Biochemist: The target is a YafQ family toxin from a Pseudomonas type II toxin-antitoxin system, and the binder is a nanobody. Residues are numbered sequentially along each chain as shown.

Target: MAIYRFSANNSDWCYVGDPYLTLTFVWEYLTLLKIQDTPQFIADFKAQLAAGEDPAPFIEVIQCLEKQLPLPIQHCDNPLAGTGRWCCRISHDWWMIYKADPVAGTITLEQTGSNQYLFE

Starting nanobody: QVQLQESGGGLVAAGGSLRLSCAASGNVSWLNYTGWYRQAPGKERELVASITGRGSTYYADSVKGRFTISRDNAKNTVYLAMASLKPEDTAVYYCAAAYNFRSDSVYLGEEQYHYWGQGTQVTVSS

Computed backbone of the complex, before any changes:
């Protein structure tokens, strides 16, 4: 049984989905997504730690993604066009790009850093 | 910022025992995956033992049965108790720590550790 993730937000909104789904708890914990990283993400995350960023908001995001729960509004989860990839805010000017693969049941952490670093 | 401080190294005769300590300070919340590595002269650094936040442990075959890794959460300190030491155990021992967020984290690759200590020398005389 897969937990269906619902996200209706476009890039102009910092709202992760339907409030109705936000009020419902995880329906099937046996469908936890597997969190994976990449060599690029490993390097990026270390750079954020070296810059003094607090990892606590990142852990909060990862816990939501693993459980297929909507991200809290401050994390501004947005789809990136045509790729199954997403961008969310960890904290002020700290963003993360990840890929959700519902068939494989995985979240792949691809990149993280400032808006300028990721999108410039 | 997190700092890791190793202690407990030194010179010991073959067959002896030592206990290494790795004390973590700073932002230690969720920093609960710890590994001990060693590097002998002219050798690559190798994982010796690791412990997860839930207490699951891993040991390299070369030390299994002789070394024990443990954690004291109240002190944010991880220990490596080394018994029946051999000259082949002579190396600089490093502790490393990581925030635990990967699924299937029985053990981590070396590049996935976020912080490393400065190392402590262990010398086992024949």

All of this is in silico: the structures are modelled, and each verdict is a model's prediction of binding from how it scores the interface, not a measurement. Take Y99 in the binder's CDR3 first. Does Y99F make this binder stickier to the target?

Structural biologist: No, it is predicted to be much less sticky, so Y99 stays. In the starting design, the Y99 side chain packs against L49 and P55 on the target's helices. With F99 the model finds no placement it trusts. The substitution removes only a hydroxyl and keeps the ring, and that hydroxyl has no recorded hydrogen bond to the target. The contacts therefore don't explain so large a drop.

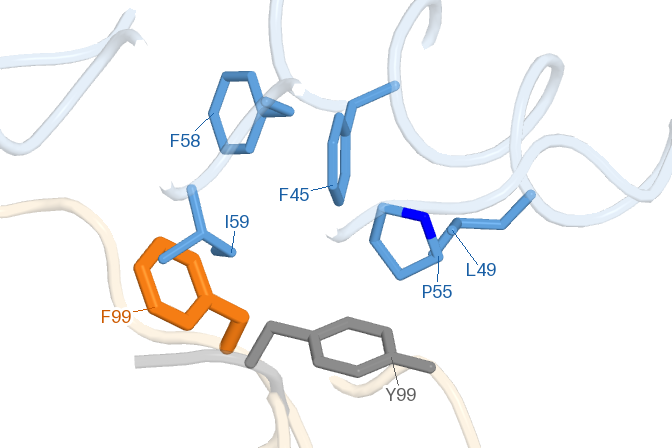
Close-up of Y99F, with the old side chain in gray, the new one in orange and target residues F45, L49, P55, F58 and I59 in blue. These views use one predicted model apiece and draw its polar contacts as dashes; a bond that most other predictions lack is treated as absent in the text.

Biochemist: Next is Q112, also in CDR3. Assess whether Q112D damages binding to the target.

Structural biologist: It does; predicted binding suffers, and Q112 is kept. Q112 hydrogen-bonds to D37, on a target strand, and packs on I42, on a helix. The D112 mutant has no dependable pose, so neither contact can be counted on. One possible reason is length: aspartate is shorter than glutamine and may not reach as far.

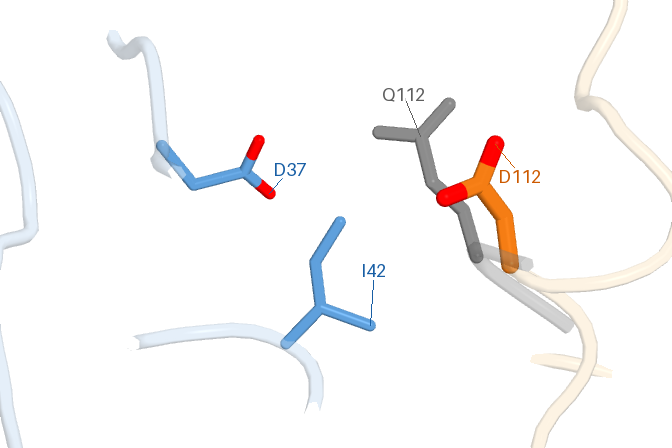
Close-up of Q112D beside target residues D37 and I42.

Biochemist: Now a triple mutant, W30R/S103G/E111W, with one change in CDR1 and two in CDR3. Is binding impaired by it?

Structural biologist: Yes, badly impaired according to the model, so all three substitutions are dropped. Before the change, W30 packs on I59. S103 packs on K34 and hydrogen-bonds with I35, through both its backbone and its side chain. E111 packs on I42, and its backbone hydrogen-bonds to K46. None of the three new residues settles into a reliable position. The likeliest losses are W30's large aromatic surface and S103's side chain, since glycine has none. That is an inference, and the three changes can't be separated here.

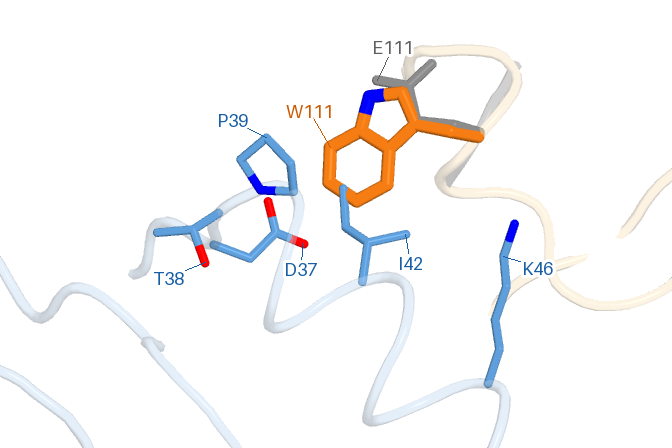
Close-up of E111W, with the variant laid onto the earlier design's pose, near target residues D37, T38, P39, I42 and K46.

Biochemist: Another triple, this time all in CDR3: S103N/V106G/H114F. How should this variant be ranked against the working design in binding the target?

Structural biologist: Far above it, by prediction, so N103, G106 and F114 all go into the working design. N103 now hydrogen-bonds to the backbone of L33 and I35 and to E66, and it packs on K34, I35 and E66. S103 reached only K34 and I35. At 114, histidine packed on F45 and L49, while phenylalanine packs on both and on K46. Position 106 has no steady target contact before or after. Elsewhere, W30 gains F45, L49 and P55, while Y99 gives up L49 and P55 and now rests on I59. The larger polar side chain at 103 and the greasier ring at 114 both plausibly help, but the substitutions came together, so none can claim the gain.

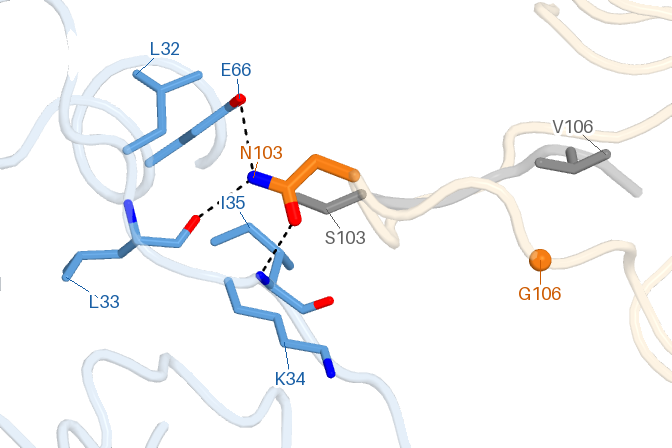
Close-up of S103N and V106G, with target residues L32, L33, K34, I35 and E66.

Biochemist: With Y99 now sitting on I59, predict the consequence of Y99V for target engagement.

Structural biologist: Probably much weaker engagement; Y99 is retained. Tyrosine packs on I59, and the model can't place V99 with any confidence. Valine is still hydrophobic, but it is smaller and has no ring, so it probably covers less of I59. That can't be the whole story at this position, because phenylalanine kept the ring and was also predicted to do far worse in the starting design.

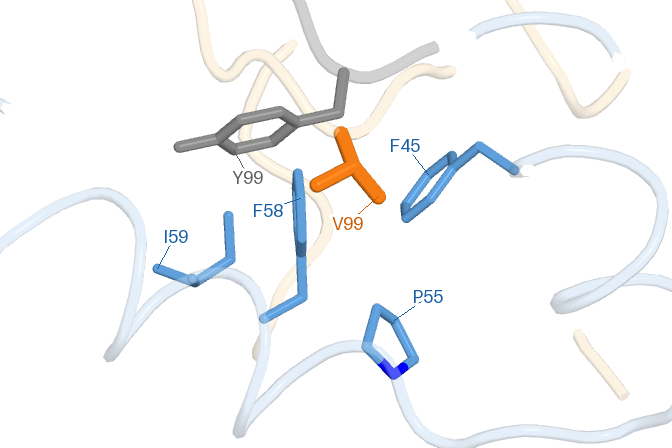
Close-up of Y99V, with target residues F45, P55, F58 and I59.

Biochemist: Further along CDR3 is Y113. Does Y113R make the binder stickier to the target?

Structural biologist: No, much less sticky in the model's view, and the working design keeps Y113. The one steady contact here is a hydrogen bond from Y113's backbone to K46 on the target. Arginine has the same backbone, so the substitution doesn't remove that bond directly, yet the mutant has no trustworthy pose. The tyrosine side chain has no listed contact of its own, so the contacts leave the size of this loss unexplained.

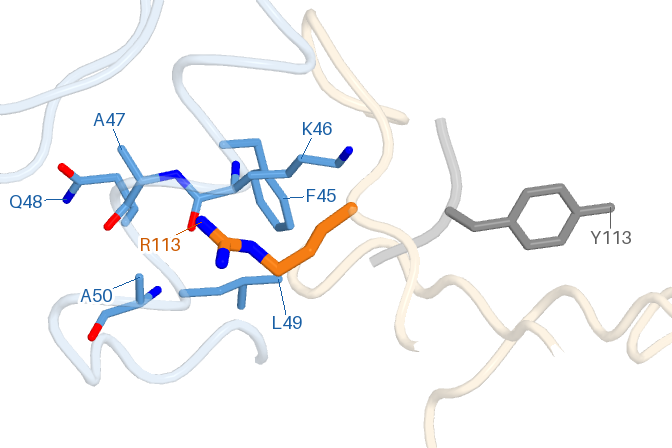
Close-up of Y113R, with the variant laid onto the earlier design's pose, near target residues F45, K46, A47, Q48, L49 and A50.

Biochemist: Back to 112, which still holds the original glutamine. Assess whether Q112E damages binding, given that D37 is also acidic.

Structural biologist: It doesn't; predicted binding improves, and E112 joins the working design. The contacts don't show why. Q112 had a hydrogen bond to D37 and packing on I42, whereas E112 is listed only as a negative charge close to the negative D37. That should be unfavorable on its own, so something outside the listed contacts must outweigh it. Glutamate does keep glutamine's length, which aspartate does not.

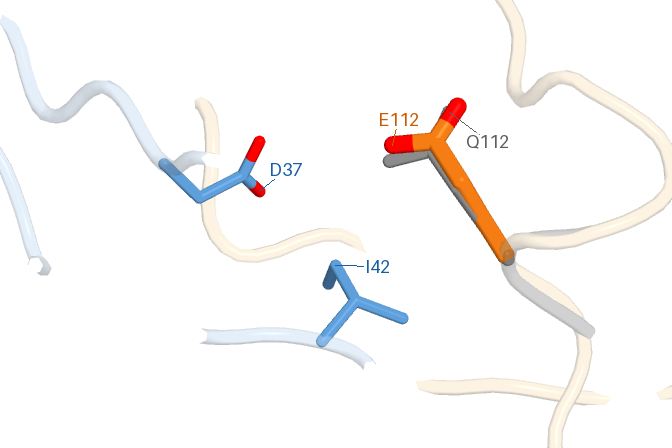
Close-up of Q112E beside target residues D37 and I42.

Biochemist: If that charge sits awkwardly near D37, a neutral ring might seem attractive. Is binding impaired by E112F?

Structural biologist: Yes, severely, by the model's estimate, so E112 stays. Removing the like charge brings no predicted benefit, and F112 has no convincing pose. A likely reason is polarity: phenylalanine offers a hydrophobic ring beside a charged aspartate and can't hydrogen-bond through its side chain.

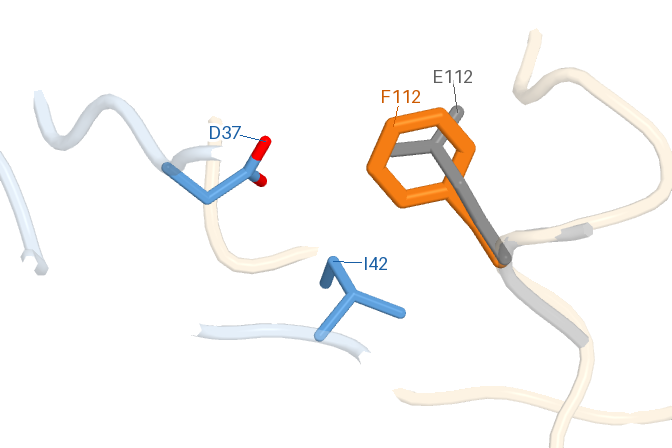
Close-up of E112F beside target residues D37 and I42.

Biochemist: Position 114 now carries phenylalanine. How should F114K be ranked against the working design?

Structural biologist: Far below it, by prediction; F114 remains. The phenylalanine packs on F45, K46 and L49 along a target helix. K114 can't be placed reliably. Lysine replaces an aromatic ring with a flexible, positively charged chain, which probably suits F45 and L49 poorly and sets like charge near K46.

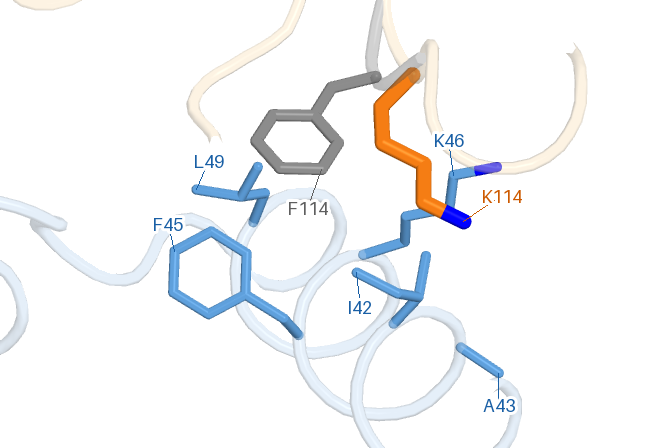
Close-up of F114K, with the variant laid onto the earlier design's pose, near target residues I42, A43, F45, K46 and L49.

Biochemist: Tyrosine is a gentler change there. Predict the consequence of F114Y for target engagement.

Structural biologist: Probably much weaker engagement, even though the pose looks almost the same; F114 is kept. Y114 still packs on F45, K46 and L49. The only shift elsewhere is at F101, which gains I62 and loses I42. Those contacts don't account for a large drop. The added hydroxyl may be poorly suited to a mostly greasy site, but that is only an inference.

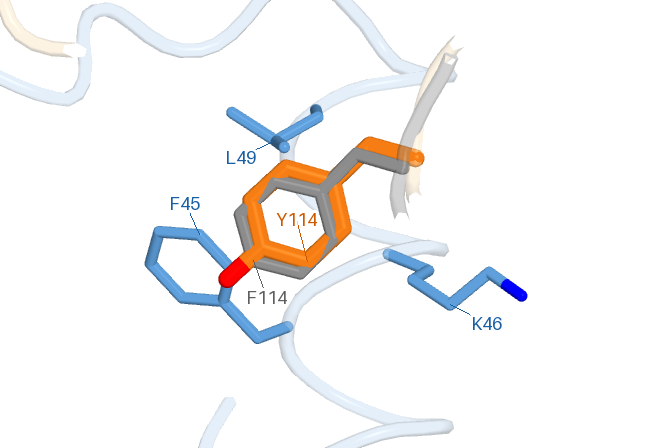
Close-up of F114Y, with target residues F45, K46 and L49.

Biochemist: S105 is in CDR3 but has no steady contact with the target. Does S105G make the binder stickier?

Structural biologist: Yes, stickier by prediction, so G105 enters the working design. Neither serine nor glycine makes a steady contact here, so the interface itself doesn't explain the gain. Glycine gives a backbone more freedom, which may help the loop adopt its binding shape, though nothing in the contacts confirms that.

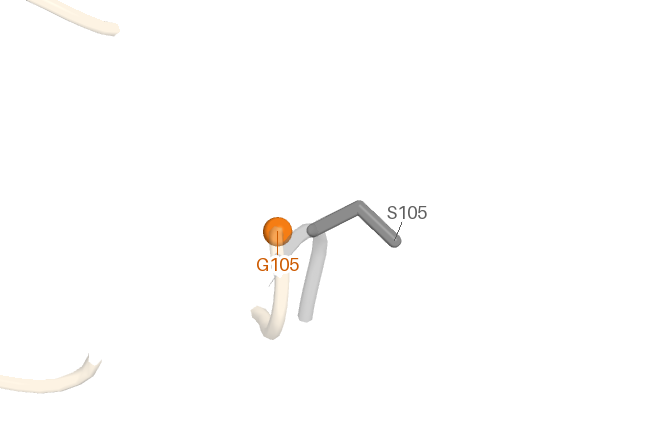
Close-up of S105G, where no target residue is close enough to be drawn.

Biochemist: Aspartate was tried at 112 in place of glutamine. Now that glutamate is there, assess whether E112D damages binding.

Structural biologist: It does; predicted binding suffers, and E112 stays. D112 makes only glancing contact with I42 and K46. Binder residue D104 gains a salt bridge with K34, but this evidently doesn't compensate. Both residues carry the same charge, so the shorter side chain is the most plausible cause, and that fits the earlier aspartate result.

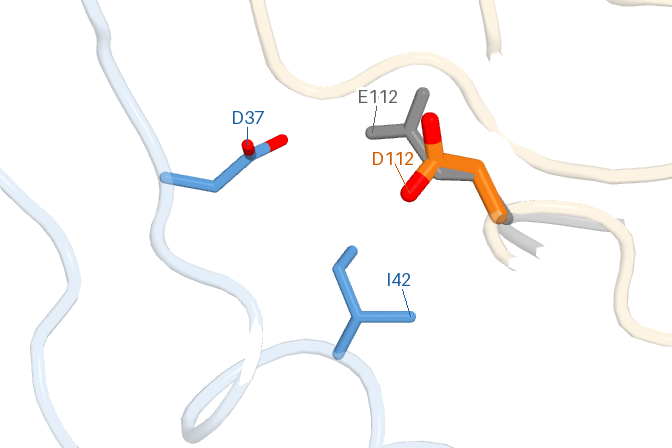
Close-up of E112D beside target residues D37 and I42.

Biochemist: Next, N27F/N103K/E111G, which pairs one CDR1 change with two in CDR3. Is binding impaired?

Structural biologist: Yes, heavily, according to the prediction, and none of the three is adopted. N27 touches D54 and P55 only lightly. N103 does much more, with hydrogen bonds to the backbone of L33 and I35 and to E66, plus packing on K34, I35 and E66. E111 contributes a backbone hydrogen bond to K46. The mutant has no dependable pose at any of the three sites. Bringing a positive lysine close to K34 is a plausible problem, but the combination doesn't show which substitution does the harm.

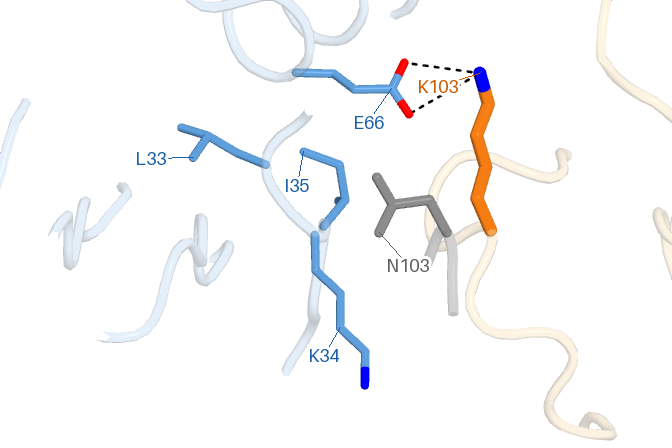
Close-up of N103K, with target residues L33, K34, I35 and E66.

Biochemist: Then F101Y/N103Y/Y115D, all within CDR3. How does that rank against the working design?

Structural biologist: Far below it in the model's ranking, so F101, N103 and Y115 are all retained. F101 is buried among F41, I42, F45, F58, I62 and L109, the greasiest patch in the interface. N103 holds the polar contacts just described, and Y115 only grazes L49. The model doesn't place any of the replacements with confidence. Adding a hydroxyl at 101, amid all those hydrophobic side chains, may be costly, but the blame can't be divided among the three.

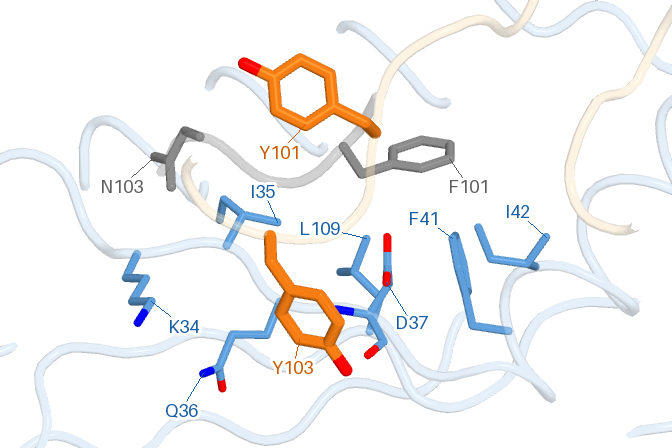
Close-up of F101Y and N103Y, with the variant laid onto the earlier design's pose, near target residues K34, I35, Q36, D37, F41, I42 and L109.

Biochemist: Y115 can be tested alone. Predict the consequence of Y115N for target engagement.

Structural biologist: Probably much weaker engagement, so Y115 stays. Its light contact with L49 is too little to explain a loss of this size, and N115 has no reliable pose. Asparagine is smaller, more polar and not aromatic, so the tyrosine may matter more for supporting the loop than for touching the target. That remains a guess.

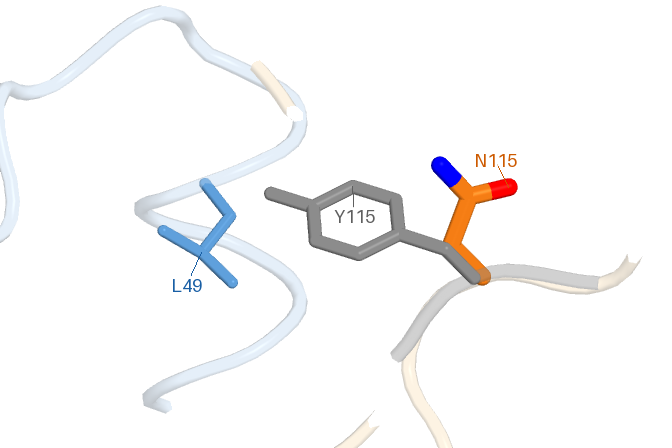
Close-up of Y115N, with the variant laid onto the earlier design's pose, near target residue L49.

Biochemist: The starting design had histidine at 114. Does F114H, which puts it back, make the present binder stickier?

Structural biologist: No, far less sticky by prediction, and F114 is kept. Phenylalanine's packing on F45, K46 and L49 gives way to a histidine the model can't position securely. Histidine is aromatic too, but more polar, so it probably suits F45 and L49 less well. This single change also shows that the present design depends on F114, which the earlier triple mutant couldn't establish.

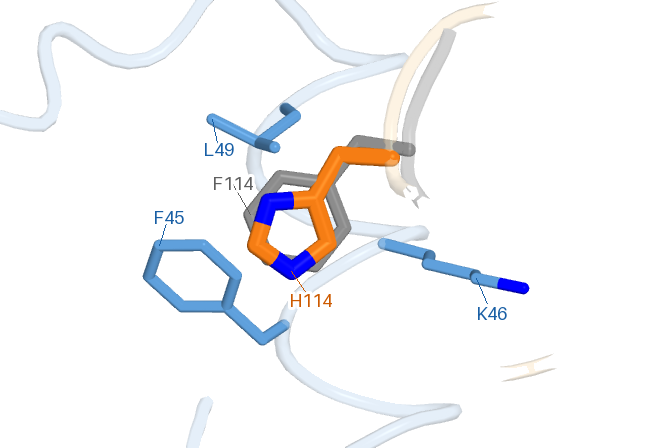
Close-up of F114H, with target residues F45, K46 and L49.

Biochemist: And Y113 once more, this time to a neutral residue. Assess whether Y113N damages binding.

Structural biologist: It does; predicted binding suffers greatly, and Y113 stays. As with arginine, the backbone bond to K46 could in principle survive, yet no credible pose emerges. Asparagine is uncharged, so repulsion from K46 can't be the common cause. Both replacements lose the aromatic ring, but the listed contacts don't show what that ring does.

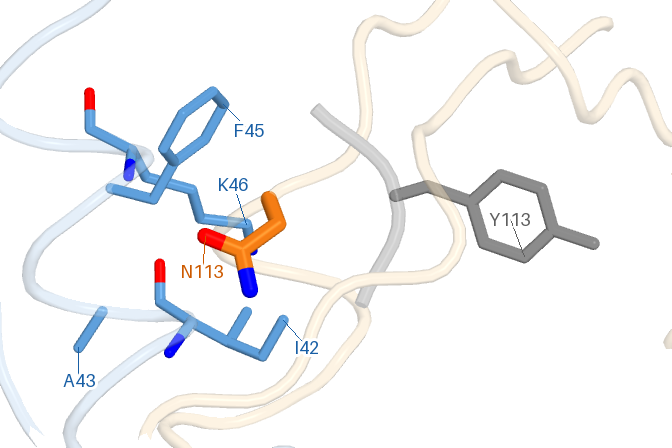
Close-up of Y113N, with the variant laid onto the earlier design's pose, near target residues I42, A43, F45 and K46.

Biochemist: Which design comes out best overall, and what does it carry?

Structural biologist: The best is the design with S103N, S105G, V106G, Q112E and H114F. It is predicted to bind far better than the starting nanobody, and its modelled interface is confident.

Final nanobody: QVQLQESGGGLVAAGGSLRLSCAASGNVSWLNYTGWYRQAPGKERELVASITGRGSTYYADSVKGRFTISRDNAKNTVYLAMASLKPEDTAVYYCAAAYNFRNDGGYLGEEEYFYWGQGTQVTVSS

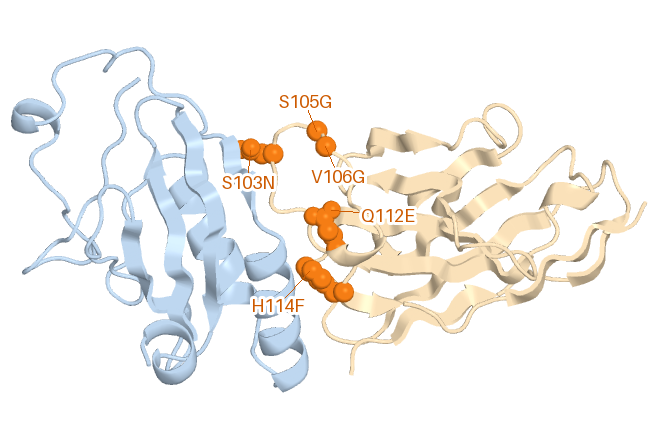
The whole final complex, with the target in pale blue, the binder in pale orange and the side chains that differ from the start shown as orange spheres.

Biochemist: So what does this target want from a binder?

Structural biologist: The predictions favor a CDR3 that puts aromatic side chains against the target's helices and polar ones along its K34–D37 strand. F101 fills the hydrophobic patch around F41, F45, F58 and L109. Position 114 wants phenylalanine against F45 and L49: lysine, tyrosine and histidine all fare far worse there. Y99, now on I59, tolerates neither phenylalanine nor valine. In CDR1, W30 covers F45, L49, P55 and I59, though its only replacement was tested alongside others.

For the polar side, N103 suits the L33, I35 and E66 region, and R102, never varied, pairs its positive charge with D37. Position 112 favors glutamate over glutamine, while the shorter aspartate and the greasy phenylalanine both lose out. The charge near D37 makes that preference hard to explain.

What to avoid is polarity or charge at 114, a shortened side chain at 112, and casual changes to Y113 or Y115, whose importance exceeds their visible contacts. Glycine at 105 is favored even without touching the target. Glycine at 106 arrived only in a group, so its own value is unknown, and the cases against changing W30, F101, N103 or E111 also rest on combined mutants.